Side-chain replacements in a minibinder against nucleoside 2-deoxyribosyltransferase

The target, nucleoside 2-deoxyribosyltransferase, has the sequence: MKIYIAGPMTGVANDNRDTFNQVAKSLTGRGYIVLNPAALPPGLTQHQYMDICFAMLRAADCIFLLPGWKHSAGATAEYHYGYKMAIPTFNDLDTMPVIEQTINPTLA

The starting design is a minibinder of 63 residues: STLEELEEAVKREFEINKPNASEEEREEGLEFARSFFEEVKGYMGKEKLISYVLKYVRIIFLQ

Structure prediction before any mutation:
Amino acid sequence: MKIYIAGPMTGVANDNRDTFNQVAKSLTGRGYIVLNPAALPPGLTQHQYMDICFAMLRAADCIFLLPGWKHSAGATAEYHYGYKMAIPTFNDLDTMPVIEQTINPTLA
Amino acid sequence: STLEELEEAVKREFEINKPNASEEEREEGLEFARSFFEEVKGYMGKEKLISYVLKYVRIIFLQ
């Protein structure tokens, strides 16, 4: 199951990457395939980040919304997309299902 | 103004692509366009800004 992390980056310290990466680590540990905006390299323009991240969102099965998303144009657009497409949206890790992972993967 | 031109463009998009949209949905689209425009207006020149905002209006509201 693929999950996209939506939240503010512009105007937050270090583009909020610590928050994105912590949530991504937790979701990965729960068996999700995480589409993480903070995994993109620095140095892109704002519209390039937005266009690339929106493509990740369109590939996702569900959305995790970070605190403060309402103050981000990108996250607000992504929220509206998820709402219109009826994509499951979460804002609390404790409410999310855990996806079982194999301890010994077949192709290790 | 550029914002006023954007609002007229959004209204035309609804009339062309989703003429049966409710008044609530039309207002949602306009409010999104206004808010998104204010956040991104410094990212590119005015000529490209309207088409950029409209791209997201189409994806989100006119599917």

The site on the target is mostly helical. Target residues M50, F54, A73 and A77 form a nonpolar patch, bordered by Q46, H47 and D51 in one stretch of the chain and by H80, Y81 and K84 in another. The binder meets this surface chiefly with its second helix, which carries F32, F36, E39 and Y43, and its third, which carries Y52, Y56, I60 and F61.

All structures and effects on binding described here are computed, not measured. Each candidate is made from and compared with the reference, the best design up to that point, beginning with the starting design. Replacements are always in the binder.

1. For the Y52->R variant, the interface with the target is predicted to bind worse. Binder Y52, on the third helix, rests against target H47 and hydrogen-bonds to target D51. Arginine could in principle pair with that aspartate, but the candidate has no reliable bound structure. A plausible inference is that a flexible, charged chain substitutes poorly for a ring beside the histidine. The reference keeps Y52.

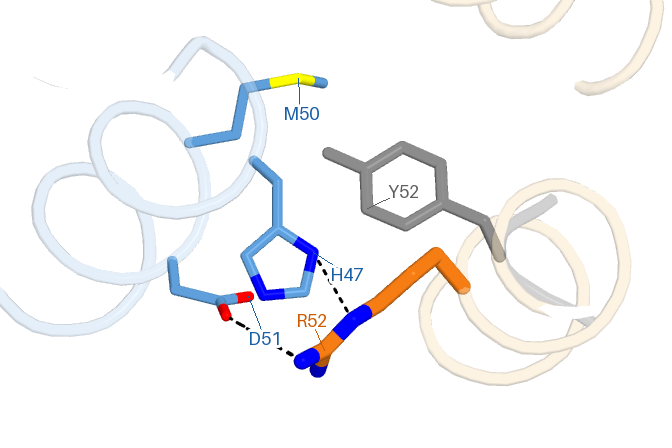
Y52->R beside target H47, M50 and D51, with the old side chain in gray, the new one in orange and target residues in blue. Here and below, any dashes link polar atoms that lie close in one sampled model; the discussion ignores those that don't recur across predictions.

2. The binder with E31->G/Y43->E should, by prediction, bind the target more avidly than the reference. Both positions lie on the second helix, where residue 31 makes no lasting target contact in either form. Binder Y43 simply leans on target Q46, whereas E43 lies against target T45 and Q46 and hydrogen-bonds to the backbone of Q46 and H47 and to the H47 side chain. Elsewhere, binder V40 gains contact with target Q46, and binder E28 trades its salt bridge to target K84 for contact with target H80. The new hydrogen bonds offer a likely explanation, although the two replacements are not separated. This candidate becomes the reference.

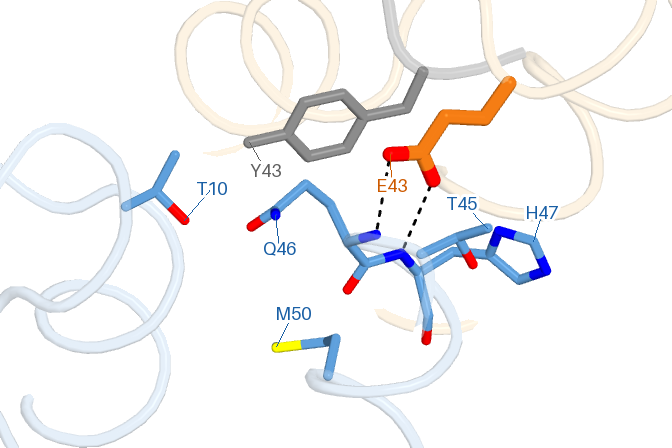
Y43->E with target T10, T45, Q46, H47 and M50.

3. The predicted result of F61->R is much poorer binding. In the reference, binder F61 on the third helix lies against target H80. With arginine there, the binder cannot be placed on the target with confidence. Loss of the aromatic contact may be responsible, perhaps together with a positive charge brought near target K84. The reference is unchanged.

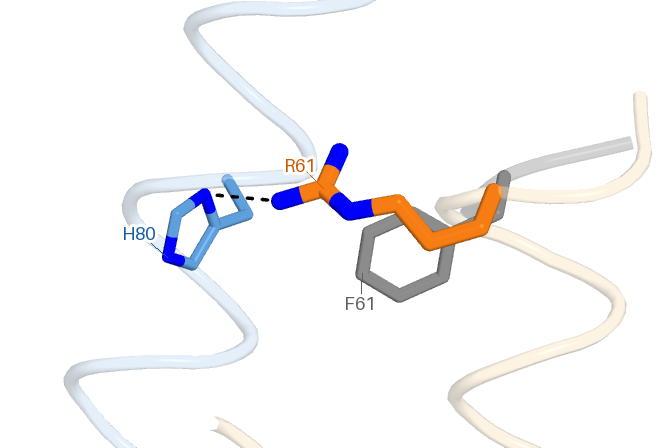
F61->R next to target H80.

4. What is modeled in this case is F36->L/E43->K, and it appears to impair binding severely. Binder F36, on the second helix, covers target M50, while binder E43 hydrogen-bonds to target Q46 and H47. Leucine offers less nonpolar surface, and lysine turns a hydrogen-bond acceptor into a longer, positively charged donor. No dependable complex emerges, and either replacement could be the cause. Neither is kept.

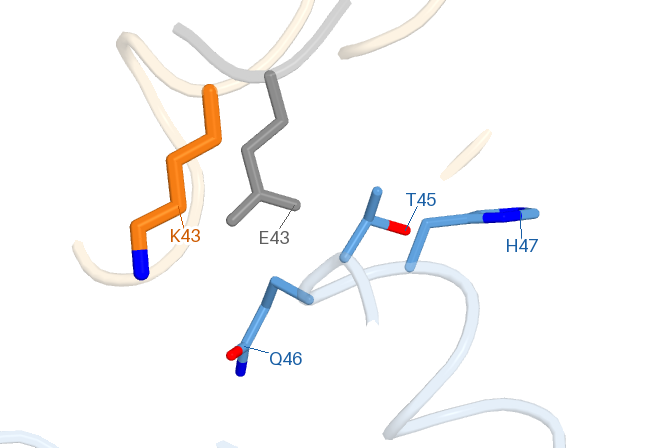
E43->K with target T45, Q46 and H47.

5. In this model, F36->Y/E43->K appears to leave the binder far worse at binding the target. Position 36 now keeps its ring but brings a hydroxyl toward the nonpolar target M50, and the binding mode is again uncertain. Because this candidate and the preceding one share K43, suspicion falls on the loss of the glutamate's hydrogen bonds. Lysine is not tested alone, however, and both replacements of F36 could be harmful too. The reference stands.

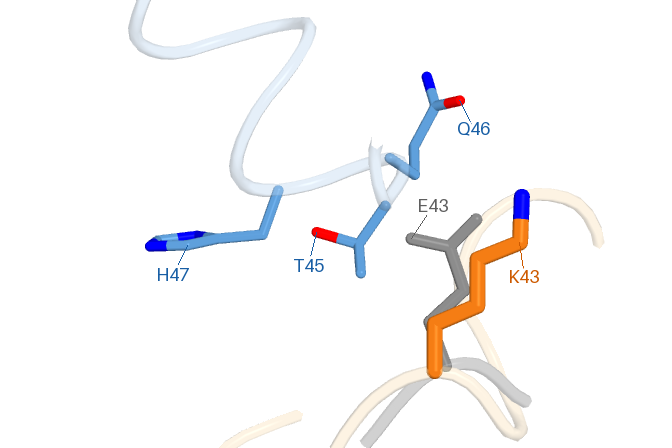
Target T45, Q46 and H47 around the E43->K replacement.

6. The binder with F32->Y/M44->T is predicted to be a much weaker hit than the reference. Binder F32, on the second helix, sits on target A77, and binder M44, in the loop after that helix, touches target H47. Tyrosine adds a polar group that may be costly to bury, while the short, branched threonine may not reach the histidine. Without a trustworthy structure for the candidate, both explanations remain conjecture. The pair is set aside.

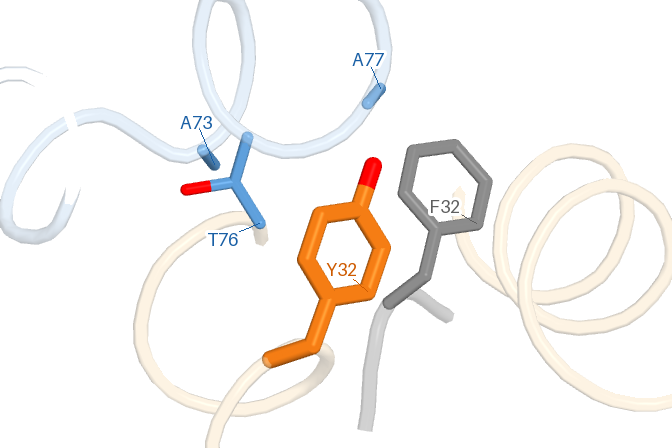
F32->Y with target A73, T76 and A77.

7. For the V40->N/Y56->F variant, the computed interface binds far worse. Binder V40, on the second helix, contacts target Q46 and H47. Binder Y56, on the third, lays its ring against target M50 and F54 and hydrogen-bonds to target D51. Phenylalanine cannot make that bond, and asparagine puts a polar amide in place of a nonpolar side chain. The candidate finds no well-defined placement, so the loss cannot be divided between them. Both original residues stay.

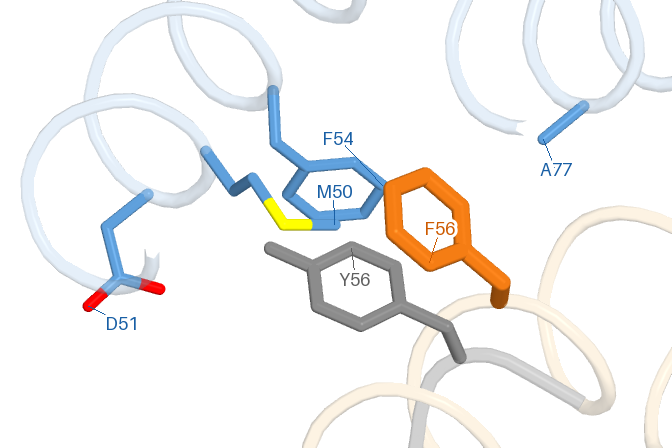
Y56->F among target M50, D51, F54 and A77.

8. The binder with K55->Y is expected to bind about as avidly as the reference. Binder K55, on the third helix, forms a salt bridge with target D51, whereas the tyrosine only grazes target R58. Binder I59 also loses contact with target Y81. The salt bridge seems to contribute little, as is common for ion pairs that compete with water. With no gain, the reference retains K55.

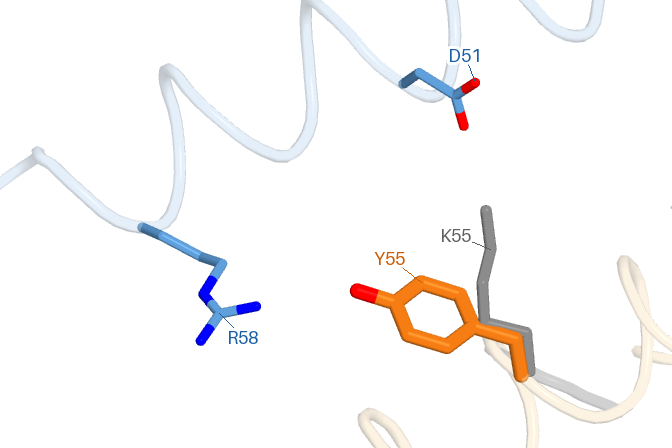
K55->Y with target D51 and R58.

9. The prediction for E28->R is that binding is essentially unaffected. Binder E28, on the second helix, rests against target H80, and arginine keeps this contact while adding a hydrogen bond to the same residue. The backbone of binder I59 gains a hydrogen bond to target K84, and binder K18 no longer sits close to that like charge. These apparently favorable changes bring no clear benefit, which the contacts do not explain. The sign of the charge at position 28 seems to matter little, and the reference is unchanged.

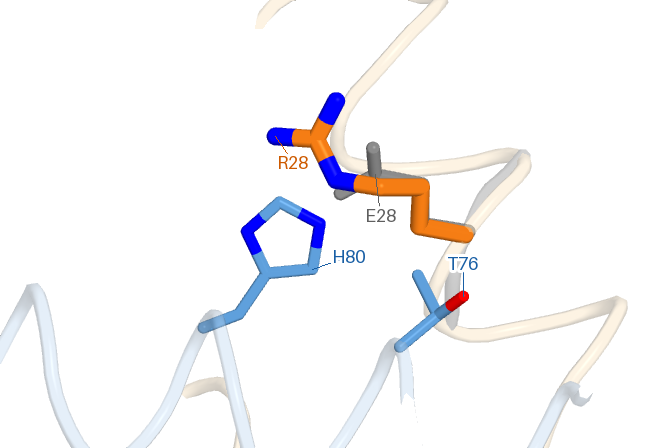
E28->R with target T76 and H80, the old binder superimposed on the new pose.

10. Modeled here is E25->Q, which appears to leave binding to the target about the same. Binder E25, on the second helix, makes a salt bridge with target K84, and the neutral glutamine has no persistent partner. As in the preceding candidate, target K84 gains a hydrogen bond to the backbone of binder I59 and is no longer near binder K18. Either these shifts compensate or the salt bridge is worth little. The replacement is not carried forward.

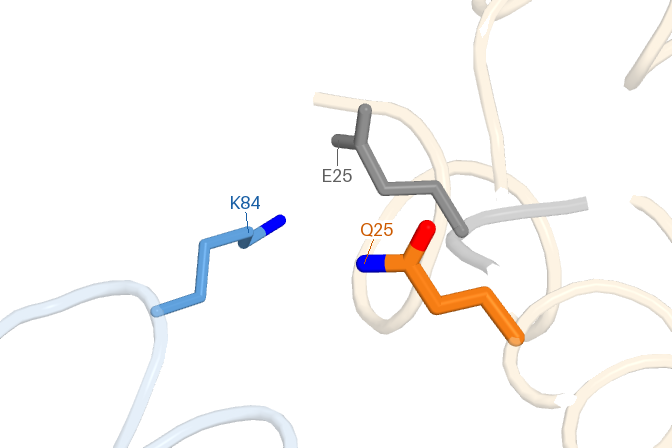
E25->Q beside target K84.

11. In this model, S35->A/E43->S appears to leave the binder better at binding the target. Binder S35, on the second helix, scarcely reaches target A73, while alanine settles against target T76 and A77. Binder S43 keeps the hydrogen bonds to the backbone and side chain of target H47, though it gives up the glutamate's contacts with target T45 and Q46. Elsewhere, binder E24 and E28 engage target Y83 and binder F32 reaches target F54, while binder Y56 loses contact with target M50. Alanine favors helices and suits a close nonpolar fit, and serine may preserve the most useful bonds, but their separate effects are unknown. Both pass into the new reference.

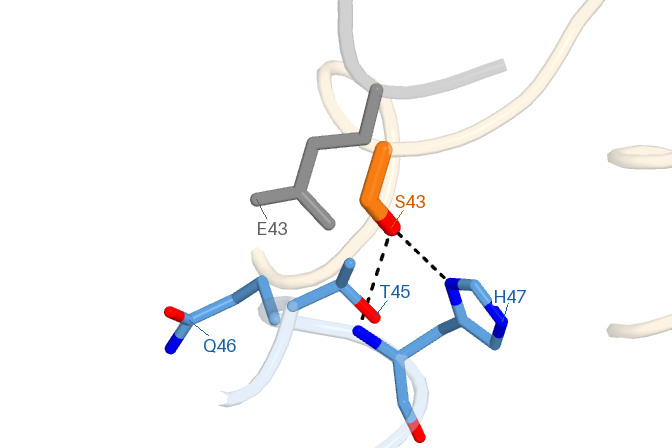
E43->S with target T45, Q46 and H47.

12. The binder with E28->H is computed to be a far stronger hit than the reference. Binder E28 at this stage hydrogen-bonds to target H80 and touches target Y83. Histidine preserves both interactions and also lies against target Y79. Binder F61 gains contact with target H80, while a few contacts disappear, including the hydrogen bond from binder E24 to target Y83. The imidazole probably suits this aromatic part of the site because it combines a flat face for the tyrosines with a nitrogen for hydrogen bonding. This candidate becomes the reference.

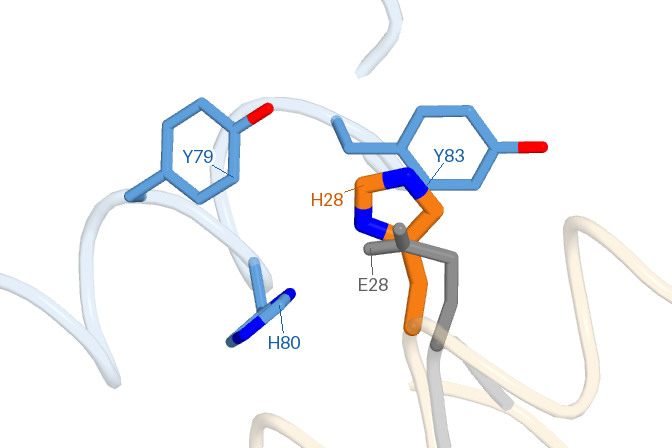
E28->H among target Y79, H80 and Y83.

13. For the A35->M/S43->T variant, the interface is predicted to bind far worse. Binder A35 fits against target T76 and A77, where methionine may find too little room. Threonine retains the hydroxyl with which binder S43 bonds to target H47, but its extra methyl group could disturb the geometry. Crowding at either position is only an inference, since the complex cannot be modeled reliably. Neither replacement is adopted.

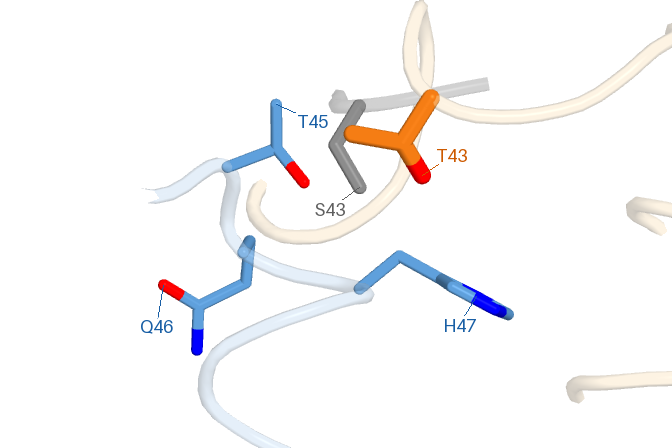
S43->T with target T45, Q46 and H47.

14. The binder with H28->V is expected to bind less avidly than the reference. Valine still touches target H80 and Y83, but it neither hydrogen-bonds to H80 nor reaches target Y79. Contacts of binder I60 with target K84 and binder F61 with target H80 also lapse, although binder E24 regains its bond to target Y83. The comparison suggests that nonpolar contact alone does less here than a ring that also hydrogen-bonds. H28 stays.

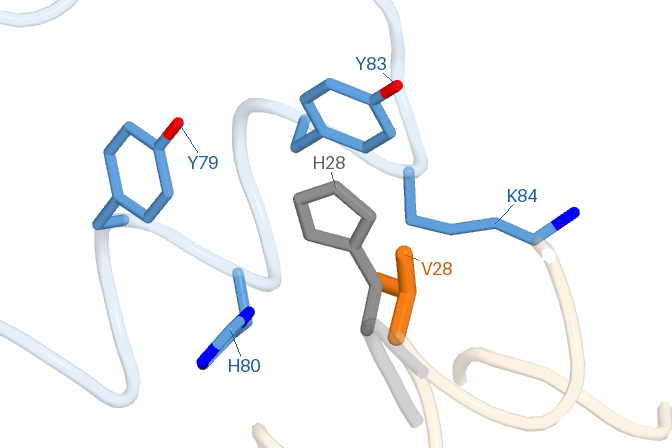
H28->V with target Y79, H80, Y83 and K84.

15. The computed result of Y56->M is much poorer binding. Methionine maintains the contact with target F54 but lacks the tyrosine's hydrogen bond to target D51. New contacts from binder F36 to target A77 and from binder E38 to target A73 do not make up the difference. As a single replacement, this isolates the importance of Y56, probably as a rigid ring that holds a hydroxyl toward the aspartate. The reference keeps its tyrosine.

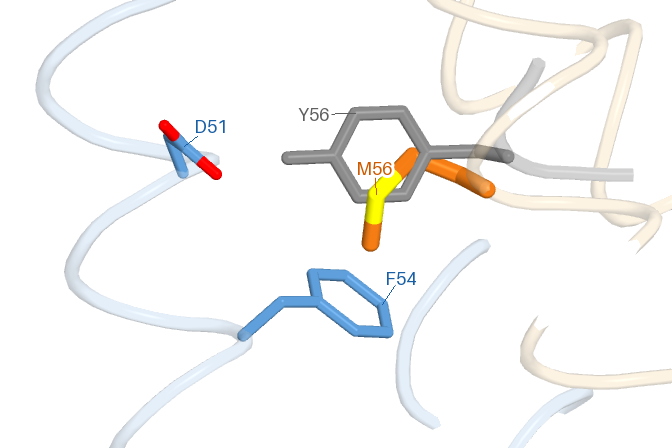
Y56->M beside target D51 and F54.

16. What is modeled in this case is A35->F/F61->L, and it appears to impair binding greatly. Phenylalanine puts a large ring where binder A35 meets target T76 and A77, while leucine removes the ring with which binder F61 contacts target H80 and K84. No credible bound arrangement results. Crowding at position 35 and lost aromatic contact at position 61 would each agree with earlier candidates, but cannot be told apart here. The reference stands.

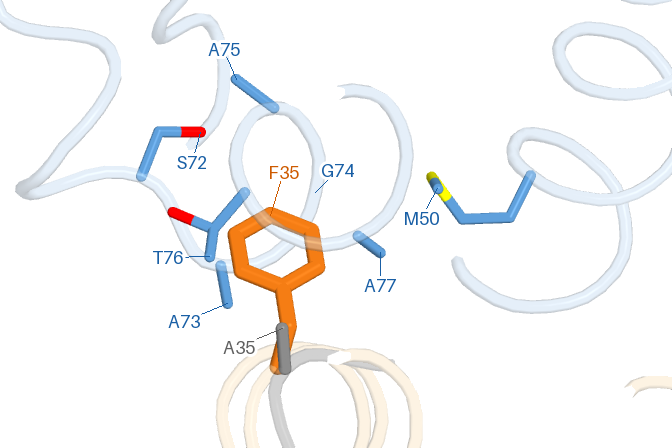
A35->F with target M50 and S72 through A77, the variant superimposed on the earlier design's pose.

17. In this model, T2->A/Y52->R appears to leave the binder far worse at binding the target. Binder position 2, on the first helix, has no stable target contact before or after. Binder Y52 lies against target H47 and hydrogen-bonds to its backbone, and arginine exchanges both interactions for a salt bridge with target D51. Since Y52->R alone is also unfavorable in the starting design, it is the likelier cause, and the ion pair seems a poor trade for the ring's contacts. Both replacements are dropped.

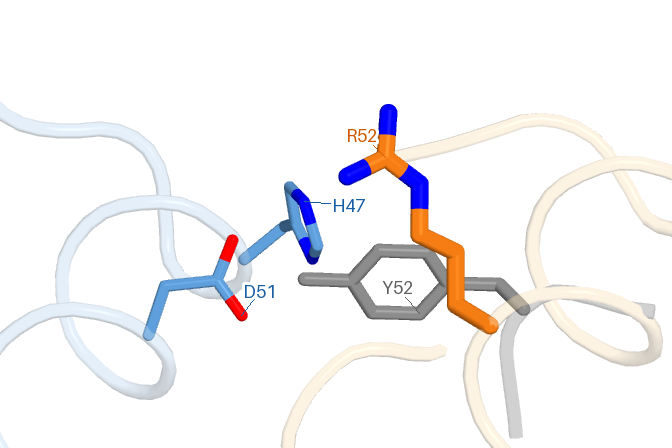
Y52->R with target H47 and D51.

18. The binder with E39->Q/S43->H is predicted to be a much weaker hit than the reference. Binder E39, on the second helix, contacts target M50, A73 and G74 and hydrogen-bonds to target Q46 and the G74 backbone. Glutamine preserves all of this except the bond to Q46. Binder H43 makes no sustained target contact, so the serine's bonds to target H47 vanish as well. Weakened hydrogen bonding around target Q46 and H47 is a reasonable explanation, with neither replacement isolated. The reference is unchanged.

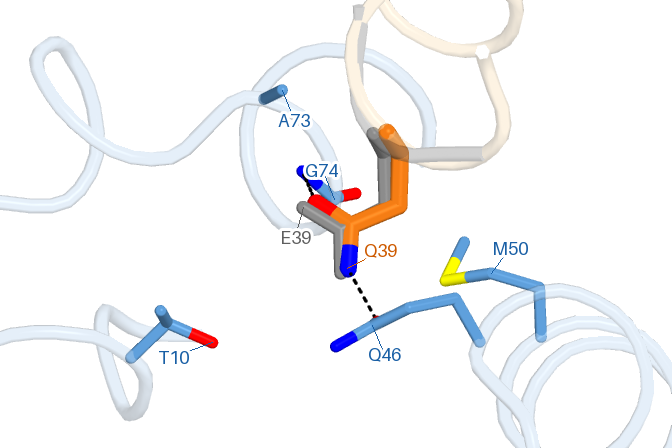
E39->Q with target T10, Q46, M50, A73 and G74.

The best design in the series is candidate 12, which differs from the start by E28->H/E31->G/S35->A/Y43->S. It is predicted to bind far better than the starting design, and its interface is modeled with confidence.

Its sequence is: STLEELEEAVKREFEINKPNASEEEREHGLGFARAFFEEVKGSMGKEKLISYVLKYVRIIFLQ

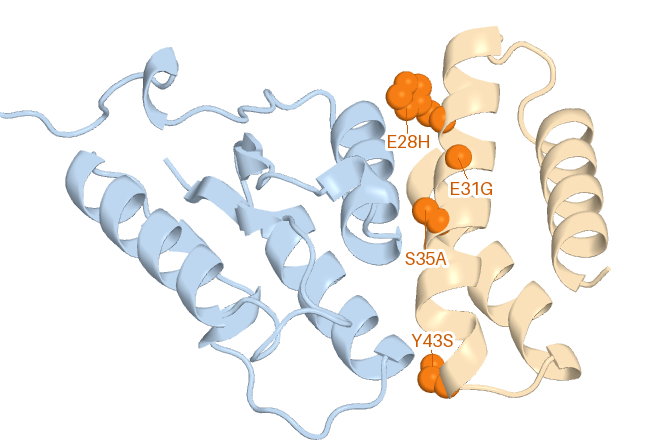
The whole final complex, with the target in pale blue, the binder in pale orange and the side chains that differ from the start as orange spheres.

Against this target, the predictions favor a nonpolar center bordered by aromatic and hydrogen-bonding side chains. Binder F32, F36 and V40 cover the patch formed by target M50, F54 and A77, although each is varied only alongside another position. The firmest evidence, from single replacements, concerns the surrounding rings. The binder does best with histidine at 28 against target Y79, H80 and Y83, tyrosine at 52 against target H47, tyrosine at 56 spanning target D51 and F54, and phenylalanine at 61 against target H80 and K84.

Paired replacements suggest, less firmly, that the binder needs a small residue such as alanine at 35, and serine or glutamate at 43 to bond with target H47, while binder E39 engages target Q46 and G74. The predictions argue against bulk at 35, arginine at 52 or 61, and loss of the tyrosine at 56. Lysine, threonine and histidine at 43 appear only in candidates with much poorer predicted binding. Salt bridges from binder positions 25 and 55 can each be given up at little computed cost, so the predictions favor well-fitted rings and well-placed hydrogen bonds over charge pairing.